Biochemist: An isoleucine lies exposed on a strand of our target, the chemotaxis protein CheW, and a nanobody is designed to cover it. Numbering is sequential along each chain, with no antibody scheme.

The target is: MAIRQFVKFTVGDAEFGVEISQVREIIKLQEMVKVPDAPAYIEGLMNLRGSVLTVYNLRKRLGMQDKEFDENCKIITVYHNDLLVGFTVDSVNEIIRIDDERIEDTPASVPNVDRKFISKVVKLDENRLMIVLDLTNVFSPDEETEIREFISKNENKVLQ

The starting binder is: EVQLVESGGGVVQPGGSLRLSCAASGFTISPYFMAWYRQAAGIERELIANIWDDGETYYVDSVKGRFTISRDNSENTMYLQMNSLRAEDTGLYYCARFLFDGQLSIYWGQGTLVTVSS

Computed backbone of the complex, before any changes:
Amino acid sequence: MAIRQFVKFTVGDAEFGVEISQVREIIKLQEMVKVPDAPAYIEGLMNLRGSVLTVYNLRKRLGMQDKEFDENCKIITVYHNDLLVGFTVDSVNEIIRIDDERIEDTPASVPNVDRKFISKVVKLDENRLMIVLDLTNVFSPDEETEIREFISKNENKVLQ
Amino acid sequence: EVQLVESGGGVVQPGGSLRLSCAASGFTISPYFMAWYRQAAGIERELIANIWDDGETYYVDSVKGRFTISRDNSENTMYLQMNSLRAEDTGLYYCARFLFDGQLSIYWGQGTLVTVSS
């Protein structure tokens, strides 16, 4: 019997989980360099101790209603291949252990969530689901190439 | 002041053993989820083992059966017993504390170097 371990976080009214092994850091928002030609869900680039962090707005990517960042907002950082990526979330709630048998594939669409991001779902209780995301695989090859170009063009400005 | 100090790293031959220690000060380790991470040269820091507040332990596949995470609450110290070491185990080993106080934070030690070479 396998136990899966997740960081549980919220975006809007929805609860999400990401495998703890994917998570590198959980940080507060900091000043960012805006990238005007990037998709709206790219908030900008951040200098994280000498590395460029691409900051992805998960709320916007999921098609949820936009919201101003507040003090509860965090960035969860992961690697997509060798690219350091941060995802803004409304709050980071807890670490949980889930019996693998309780984790289900979801063939059904989840409103406002692209199925390519959804790995699994977990029923937390009668009325609550946790949507498991694979944050290491959120970019297509074309999107990854575009982001690397943004980093290359703006690296000096970000790291100054 | 909250600190995590790793020790016990060193040079060892393949097949050898090392025991890493993570001494905590400024907090008590027993109520926290704690973990060991390692960073090989040119690679990102990766989770390898963790221990929950109730003592339940988990390992990634590459170390399962070879490494054992534990803690001694009376010494306020977490350990990683590493057996059957391989060249790919070479790296900088960090302990981490996950603090949940309304929001989740991760606190890191300074790291201790393990080198496995013949």
């Amino acid at each position: 019997m396998a136990i899966r371990q997740f960081v549980k976080f919220t975006v809007g009214d929805a609860e999400f989980g990401v495998e703890i092994s994917q998570v590198r850091e959980i940080i507060k928002l900091q000043e960012m360099v805006k990238v005007p030609d990037a998709p709206a869900y790219i908030e900008g680039l951040m200098n994280l101790r000498g590395s460029v962090l691409t900051v992805y707005n998960l709320r916007k990517r999921l098609g949820m209603q936009d919201k101003e960042f507040d003090e509860n907002c965090k960035i969860i950082t992961v690697y997509h291949n060798d690219l350091l990526v941060g995802f803004t979330v409304d709050s980071v709630n807890e670490i949980i252990r889930i019996d693998d048998e309780r984790i289900e594939d979801t063939p059904a669409s989840v409103p406002n969530v692209d199925r390519k991001f959804i790995s699994k779902v977990v029923k937390l209780d009668e009325n609550r689901l946790m949507i498991v995301l694979d944050l290491t695989n959120v970019f297509s090859p074309d999107e990854e190439t575009e982001i690397r170009e943004f980093i290359s063009k703006n690296e000096n400005k970000v790291l100054q | 002041e909250v600190q995590l100090v790793e020790s016990g790293g060193g040079v060892v031959q393949p097949g050898g053993s090392l025991r890493l220690s993570c001494a905590a000060s400024g907090f008590t380790i027993s109520p926290y989820f704690m973990a060991w991470y390692r960073q090989a040269a040119g690679i990102e820091r990766e989770l390898i083992a963790n221990i929950w507040d109730d003592g339940e332990t988990y390992y990634v596949d590459s170390v399962k059966g070879r490494f054992t995470i534990s803690r001694d609450n009376s010494e306020n110290t977490m350990y990683l017993q590493m057996n059957s070491l391989r060249a790919e185990d070479t790296g900088l080993y960090y302990c981490a504390r996950f603090l949940f106080d309304g929001q989740l934070s991760i606190y890191w030690g300074q790291g201790t170097l393990v080198t496995v070479s013949s």

What surrounds that isoleucine?

Structural biologist: It is target Ile95, and binder Phe33, Trp52, Phe98 and Leu104 gather around it. Nothing here is measured in a lab: structures and outcomes alike are computed predictions.

Biochemist: The first candidate changes binder aspartate 54 to tryptophan in CDR2 and isoleucine 106 to aspartate in CDR3. Asp54 forms a salt bridge with target Arg97, and Ile106 rests on target Ile26. What do you anticipate for binding?

Structural biologist: A steep predicted decline, with no reliable pose. Losing a charge pair and putting a charge against a hydrophobic residue could each be responsible. The start remains the working design.

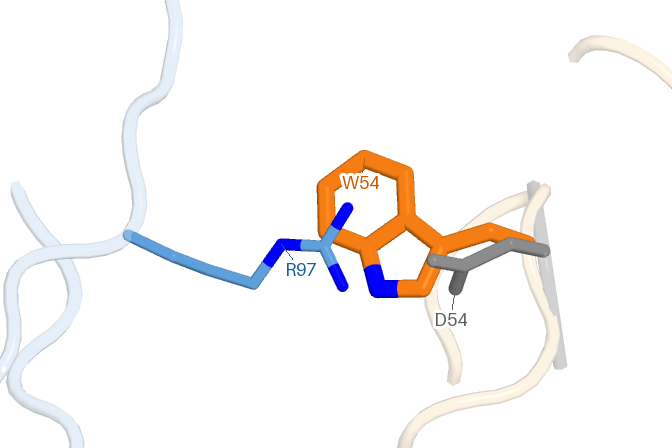
Aspartate 54 to tryptophan, overlaid on the earlier pose near target Arg97, with the old side chain gray, the new one orange and target residues blue. Throughout, dashed lines are the polar contacts of just the one model drawn; the discussion ignores those that don't recur across predictions.

Biochemist: In CDR3, Phe100 touches target Asn93 and Glu94, and Leu104 touches target Val92 and Ile95. Does changing phenylalanine 100 to leucine and leucine 104 to glutamate strengthen the hold?

Structural biologist: Yes, predicted binding strengthens, and this becomes the working design. Leu100 lies along target Val92 through Ile95, while Glu104 has no consistent partner. Binder Ser105 gains contact with target Ile26, and binder Gln103 leaves target Ser91 and Val92. The loop may be resettling with its new charge facing outward, but neither mutation can take sole credit.

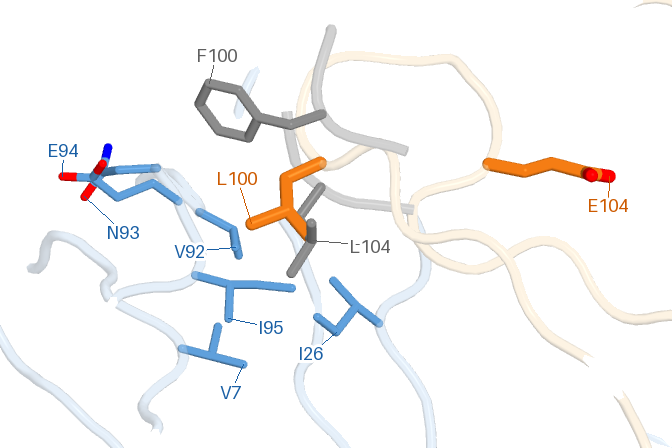
Phenylalanine 100 to leucine and leucine 104 to glutamate, with target Ile26 and Val92 through Ile95.

Biochemist: Asn50 in CDR2 hydrogen-bonds to target Gln5. Is asparagine 50 to serine an upgrade or a downgrade?

Structural biologist: Neither; it is predicted to be a sideways move and is not kept. Serine bonds to the same glutamine, so either small polar residue seems adequate.

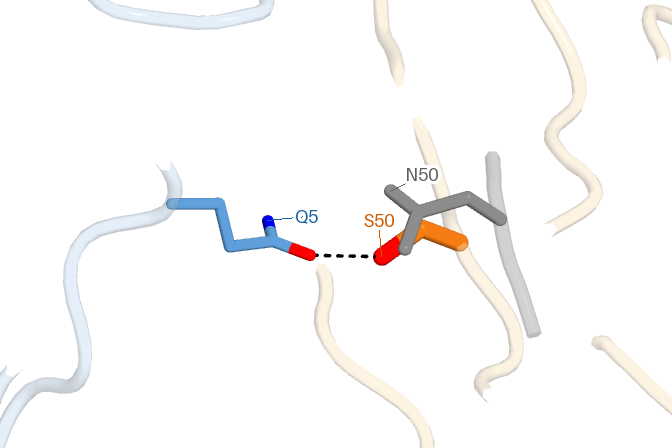
Asparagine 50 to serine, beside target Gln5.

Biochemist: Gly102 in CDR3 only grazes target Lys74. What would you expect from glycine 102 to tryptophan?

Structural biologist: A predicted improvement, which is carried forward. Trp102 spreads over target Val92 through Ile95, taking over the Ile95 contact from binder Leu100, and binder Ser105 now hydrogen-bonds to the backbone of target Ile26. The broad ring probably covers the strand more fully.

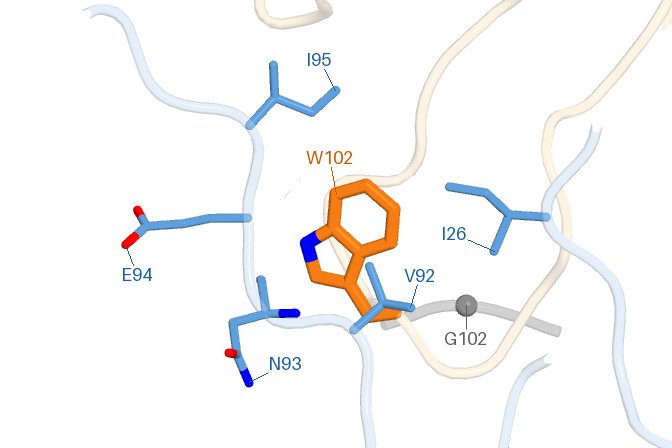
Glycine 102 to tryptophan, overlaid on the new pose with target Val92 through Ile95.

Biochemist: Phe33 in CDR1 sits against target Ile20 and Ile95, and Asp54 still pairs with target Arg97. Does phenylalanine 33 to tryptophan, with aspartate 54 to leucine, tighten the grip?

Structural biologist: No, predicted binding is far weaker, and no convincing pose emerges. Leucine cannot form the salt bridge, and the larger ring may crowd the isoleucines. Neither is kept.

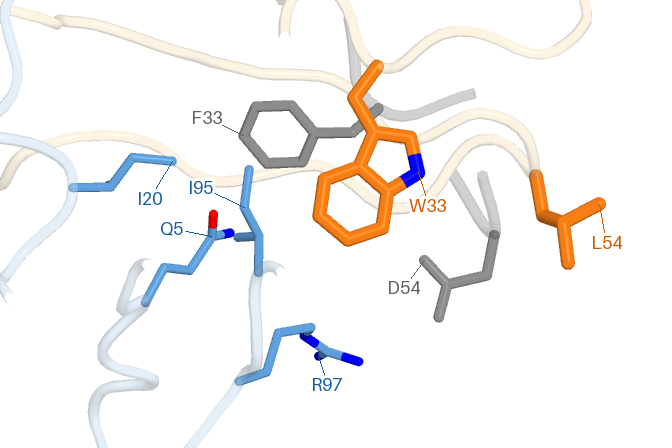
Phenylalanine 33 to tryptophan and aspartate 54 to leucine, with target Ile20, Ile95 and Arg97.

Biochemist: In CDR3, Leu99 has no lasting target contact, and Glu104 just brushes target Lys74. Is leucine 99 to serine plus glutamate 104 to isoleucine a step up or down?

Structural biologist: A long step down in the prediction, so it is dropped. Ile104 does reach target Ile26, Val92 and Glu94, so the contacts do not explain the loss.

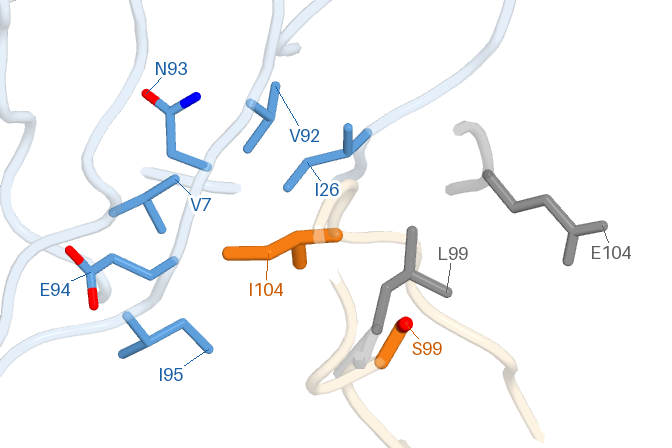
Leucine 99 to serine and glutamate 104 to isoleucine, overlaid on the new pose with target Ile26, Val92 and Glu94.

Biochemist: What do you anticipate from glutamate 104 to isoleucine alone, given that faint contact with target Lys74?

Structural biologist: A large predicted decline, so this mutation is harmful without Ser99. Here Ile104 hardly reaches target Ile26, and binder Ser105 loses its bond to that residue's backbone. Glutamate may help set the loop's shape by preferring water.

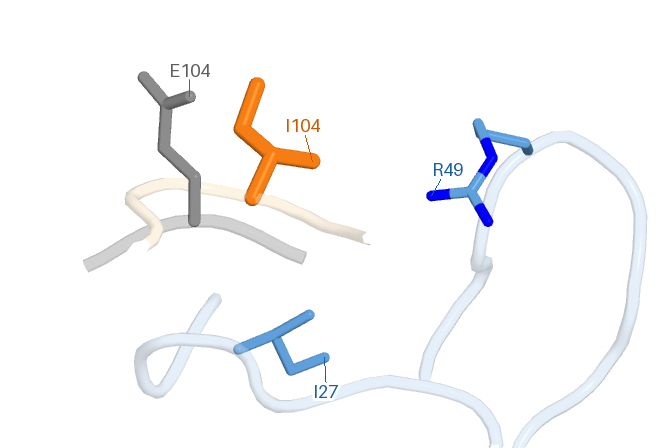
Glutamate 104 to isoleucine, overlaid on the new pose with target Ile27 and Arg49.

Biochemist: Trp52 in CDR2 hydrogen-bonds to target Gln5 and lies over Ile95, Ile96 and Arg97. Phe98 in CDR3 meets target Ile20 and Ile95. Does tryptophan 52 to leucine with phenylalanine 98 to valine strengthen binding?

Structural biologist: No, it is modelled as much weaker, and the binder cannot be placed with confidence. The smaller side chains probably leave hydrophobic surface uncovered, though their effects cannot be separated.

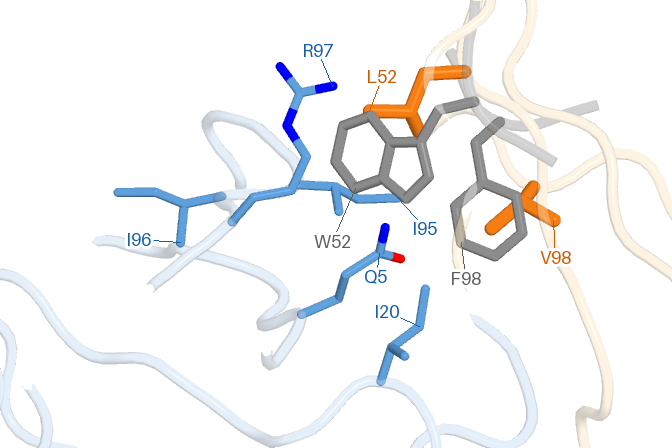
Tryptophan 52 to leucine and phenylalanine 98 to valine, with target Gln5, Ile20 and Ile95 through Arg97.

Biochemist: Back at the binder ring on target Ile20 and Ile95, is phenylalanine 33 to valine an upgrade or a downgrade?

Structural biologist: A severe predicted downgrade. Val33 makes no stable contact, and binder Ser105 again loses its hydrogen bond. Valine is probably too short to reach the isoleucines.

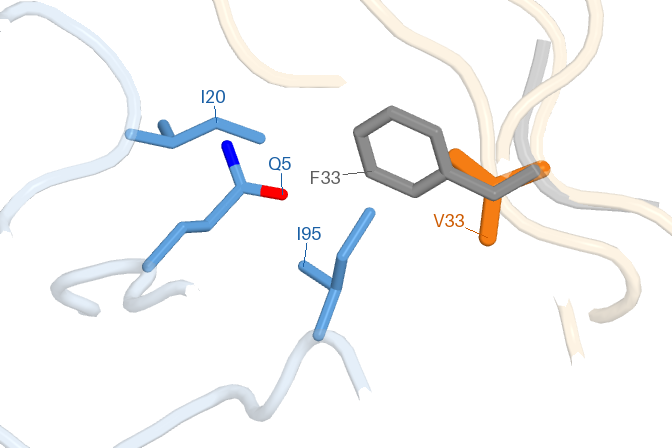
Phenylalanine 33 to valine, with target Gln5, Ile20 and Ile95.

Biochemist: Binder Leu99 has no regular partner, while Trp102 covers target Val92 through Ile95. What would leucine 99 to serine with tryptophan 102 to glycine do?

Structural biologist: Essentially nothing to predicted binding, and the working design stands. Gly102 gives up the ring's contacts, and the Ser105 bond goes too, so the contacts leave this result unexplained. Ser99 might compensate, but that is an inference.

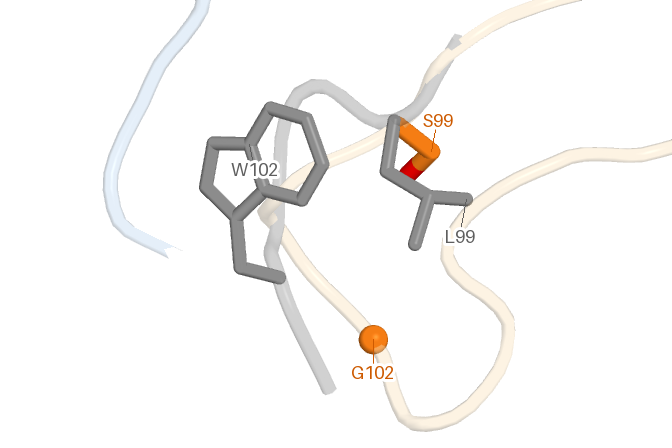
Leucine 99 to serine and tryptophan 102 to glycine, overlaid on the new pose with no target residue close enough to draw.

Biochemist: Binder Ile106 leans on target Glu25 and Ile26. Does isoleucine 106 to leucine improve the hold?

Structural biologist: No, computed binding falls sharply. Leu106 only skims target Arg24, Glu25 and Ile26. The two side chains are isomers, so the fit probably depends on isoleucine branching close to the backbone.

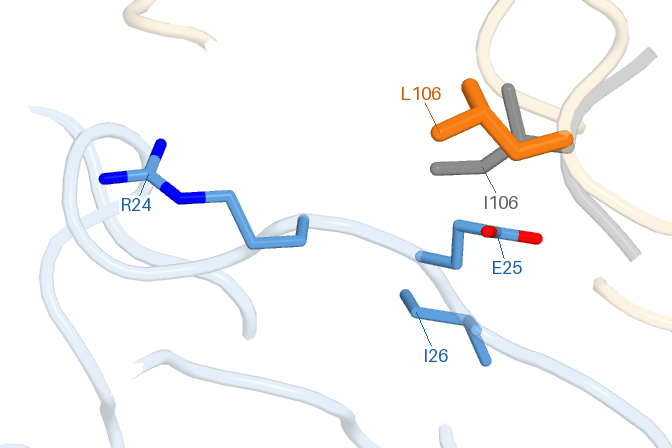
Isoleucine 106 to leucine, with target Arg24, Glu25 and Ile26.

Biochemist: Next door, Ser105 hydrogen-bonds to the backbone of target Ile26. Is serine 105 to tyrosine better or worse?

Structural biologist: Far worse, by prediction. Tyr105 rests against target Ile27 instead. Its hydroxyl sits much farther out, so it probably cannot mimic serine's close approach to the strand.

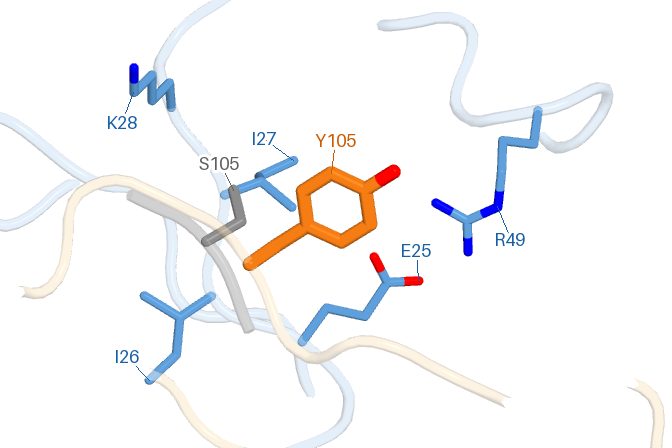
Serine 105 to tyrosine, with target Glu25 through Lys28 and Arg49.

Biochemist: Binder Trp52 spans target Gln5 and Ile95 through Arg97, and Glu104 lightly touches target Lys74. What do you expect from tryptophan 52 to proline with glutamate 104 to phenylalanine?

Structural biologist: A large predicted decline, without a trustworthy pose. Proline removes the indole and may distort CDR2, while phenylalanine makes position 104 hydrophobic again. Either could be enough.

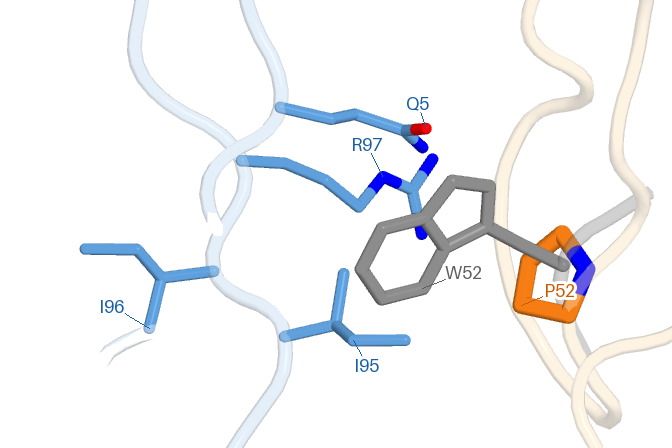
Tryptophan 52 to proline, with target Gln5 and Ile95 through Arg97.

Biochemist: Asp53 in CDR2 scarcely reaches target Arg97, and Leu99 has no steady partner. Does aspartate 53 to serine with leucine 99 to serine strengthen binding?

Structural biologist: Yes, predicted binding is stronger, and both join the working design. Neither serine holds the target directly. Elsewhere, binder Tyr37 hydrogen-bonds to the backbone of target Val23, and binder Ile106 pairs backbone to backbone with target Ile26. Binder Ser105 trades its Ile26 bond for contact with target Ile27. The benefit looks indirect, perhaps from better seating of the loops, and cannot be assigned to one serine.

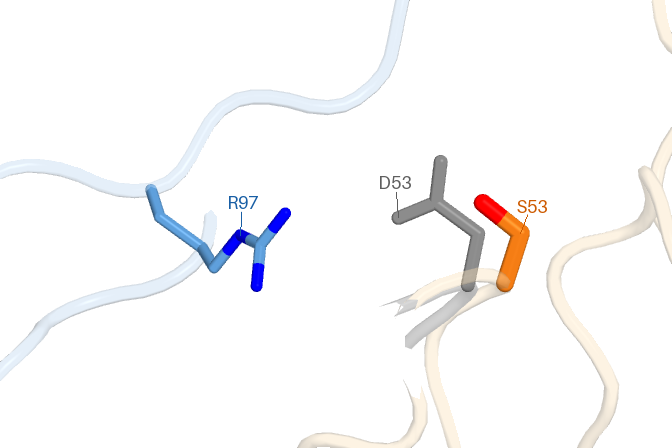
Aspartate 53 to serine, near target Arg97.

Biochemist: In CDR3, Gln103 now hydrogen-bonds to target Asn72, and Glu104 still grazes target Lys74. Is glutamine 103 to aspartate with glutamate 104 to glycine an upgrade or a downgrade?

Structural biologist: A major predicted downgrade. Both new residues merely brush the target around Lys28. Binder Tyr37 loses its bond, Ser105 leaves target Ile27, and the Trp102 backbone loses a bond to target Lys74. A shorter side chain beside a flexible glycine may unsettle the loop.

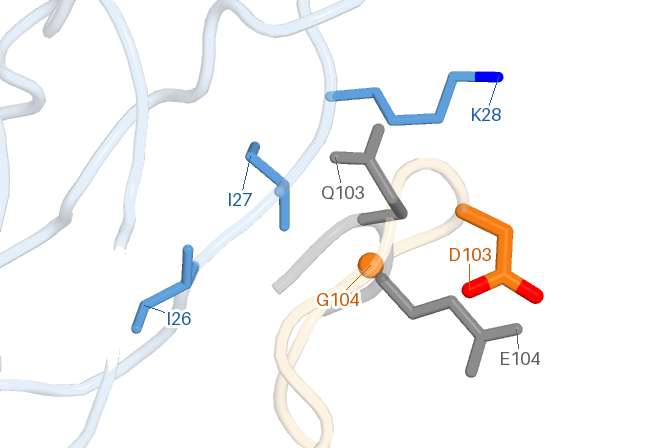
Glutamine 103 to aspartate and glutamate 104 to glycine, overlaid on the new pose with target Ile26 through Lys28.

Biochemist: Binder Phe98 contacts target Ile20 and Ile95. What would you anticipate from phenylalanine 98 to tryptophan?

Structural biologist: Essentially no predicted change, so phenylalanine stays. Trp98 also reaches target Val7 and Val23, but the binder's framework loses the Tyr37 bond and a salt bridge from Glu44 to target Arg49. The gains and losses may cancel.

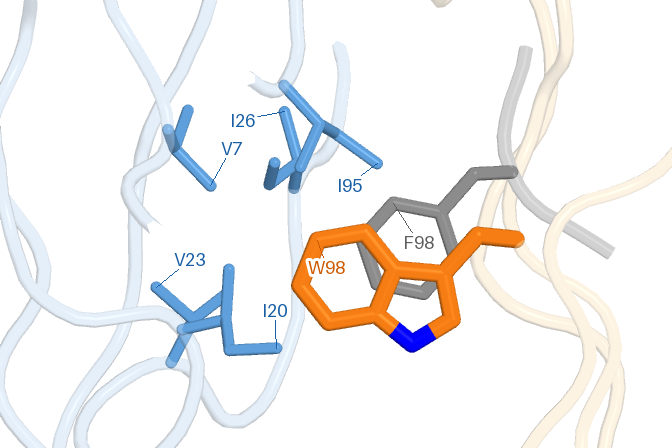
Phenylalanine 98 to tryptophan, with target Val7, Ile20, Val23 and Ile95.

Biochemist: Binder Asp54 still pairs with target Arg97. Does aspartate 54 to tryptophan, on its own, strengthen the hold?

Structural biologist: No, predicted binding is weaker. The binder adopts a different pose, with Trp54 against target Ile26, Lys74 and Val92. That suggests the salt bridge helps fix its orientation.

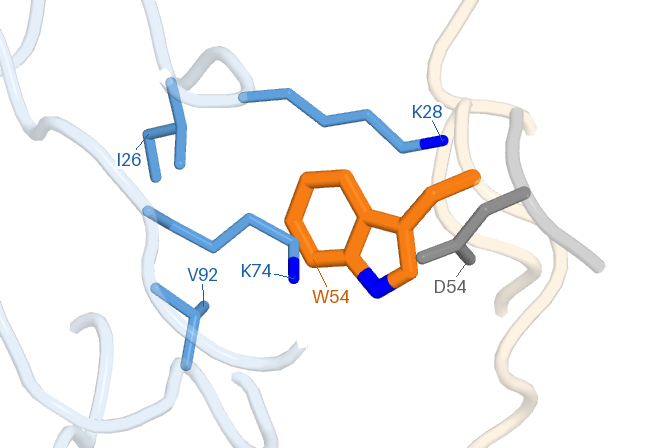
Aspartate 54 to tryptophan, overlaid on the new pose with target Ile26, Lys74 and Val92.

Biochemist: Which candidate ranks highest overall?

Structural biologist: The one combining aspartate 53 to serine, leucine 99 to serine, phenylalanine 100 to leucine, glycine 102 to tryptophan and leucine 104 to glutamate. It ranks far above the start, with a confidently predicted interface.

Its sequence is: EVQLVESGGGVVQPGGSLRLSCAASGFTISPYFMAWYRQAAGIERELIANIWSDGETYYVDSVKGRFTISRDNSENTMYLQMNSLRAEDTGLYYCARFSLDWQESIYWGQGTLVTVSS

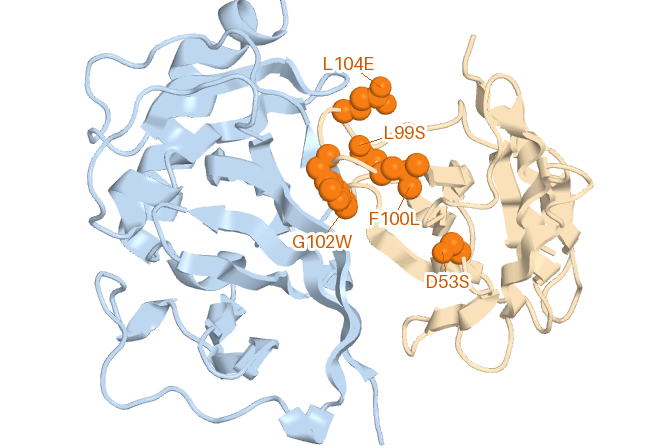
The whole final complex, with the target pale blue, the binder pale orange and side chains that differ from the start as orange spheres.

Biochemist: So what does this target want from a binder?

Structural biologist: The predictions favor aromatic cover around target Ile20 and Ile95, supplied by binder Phe33, Trp52, Trp102 and phenylalanine or tryptophan at 98, although losing Trp102 is tolerated when Ser99 comes with it. Around that core they favor matched polar partners: binder Asp54 and Glu56 for target Arg97, and asparagine or serine at 50 for target Gln5. Along the target's Ile26 strand, they prefer a small serine at binder 105 and a branched isoleucine at 106.

Binder positions with little direct contact also seem to matter, with glutamate favored at 104 and serines favored together at 53 and 99. The predictions argue against shrinking Phe33, replacing Asp54 or Glu104 with a hydrophobic residue, adding bulk at 105, or assuming that leucine can stand in for Ile106.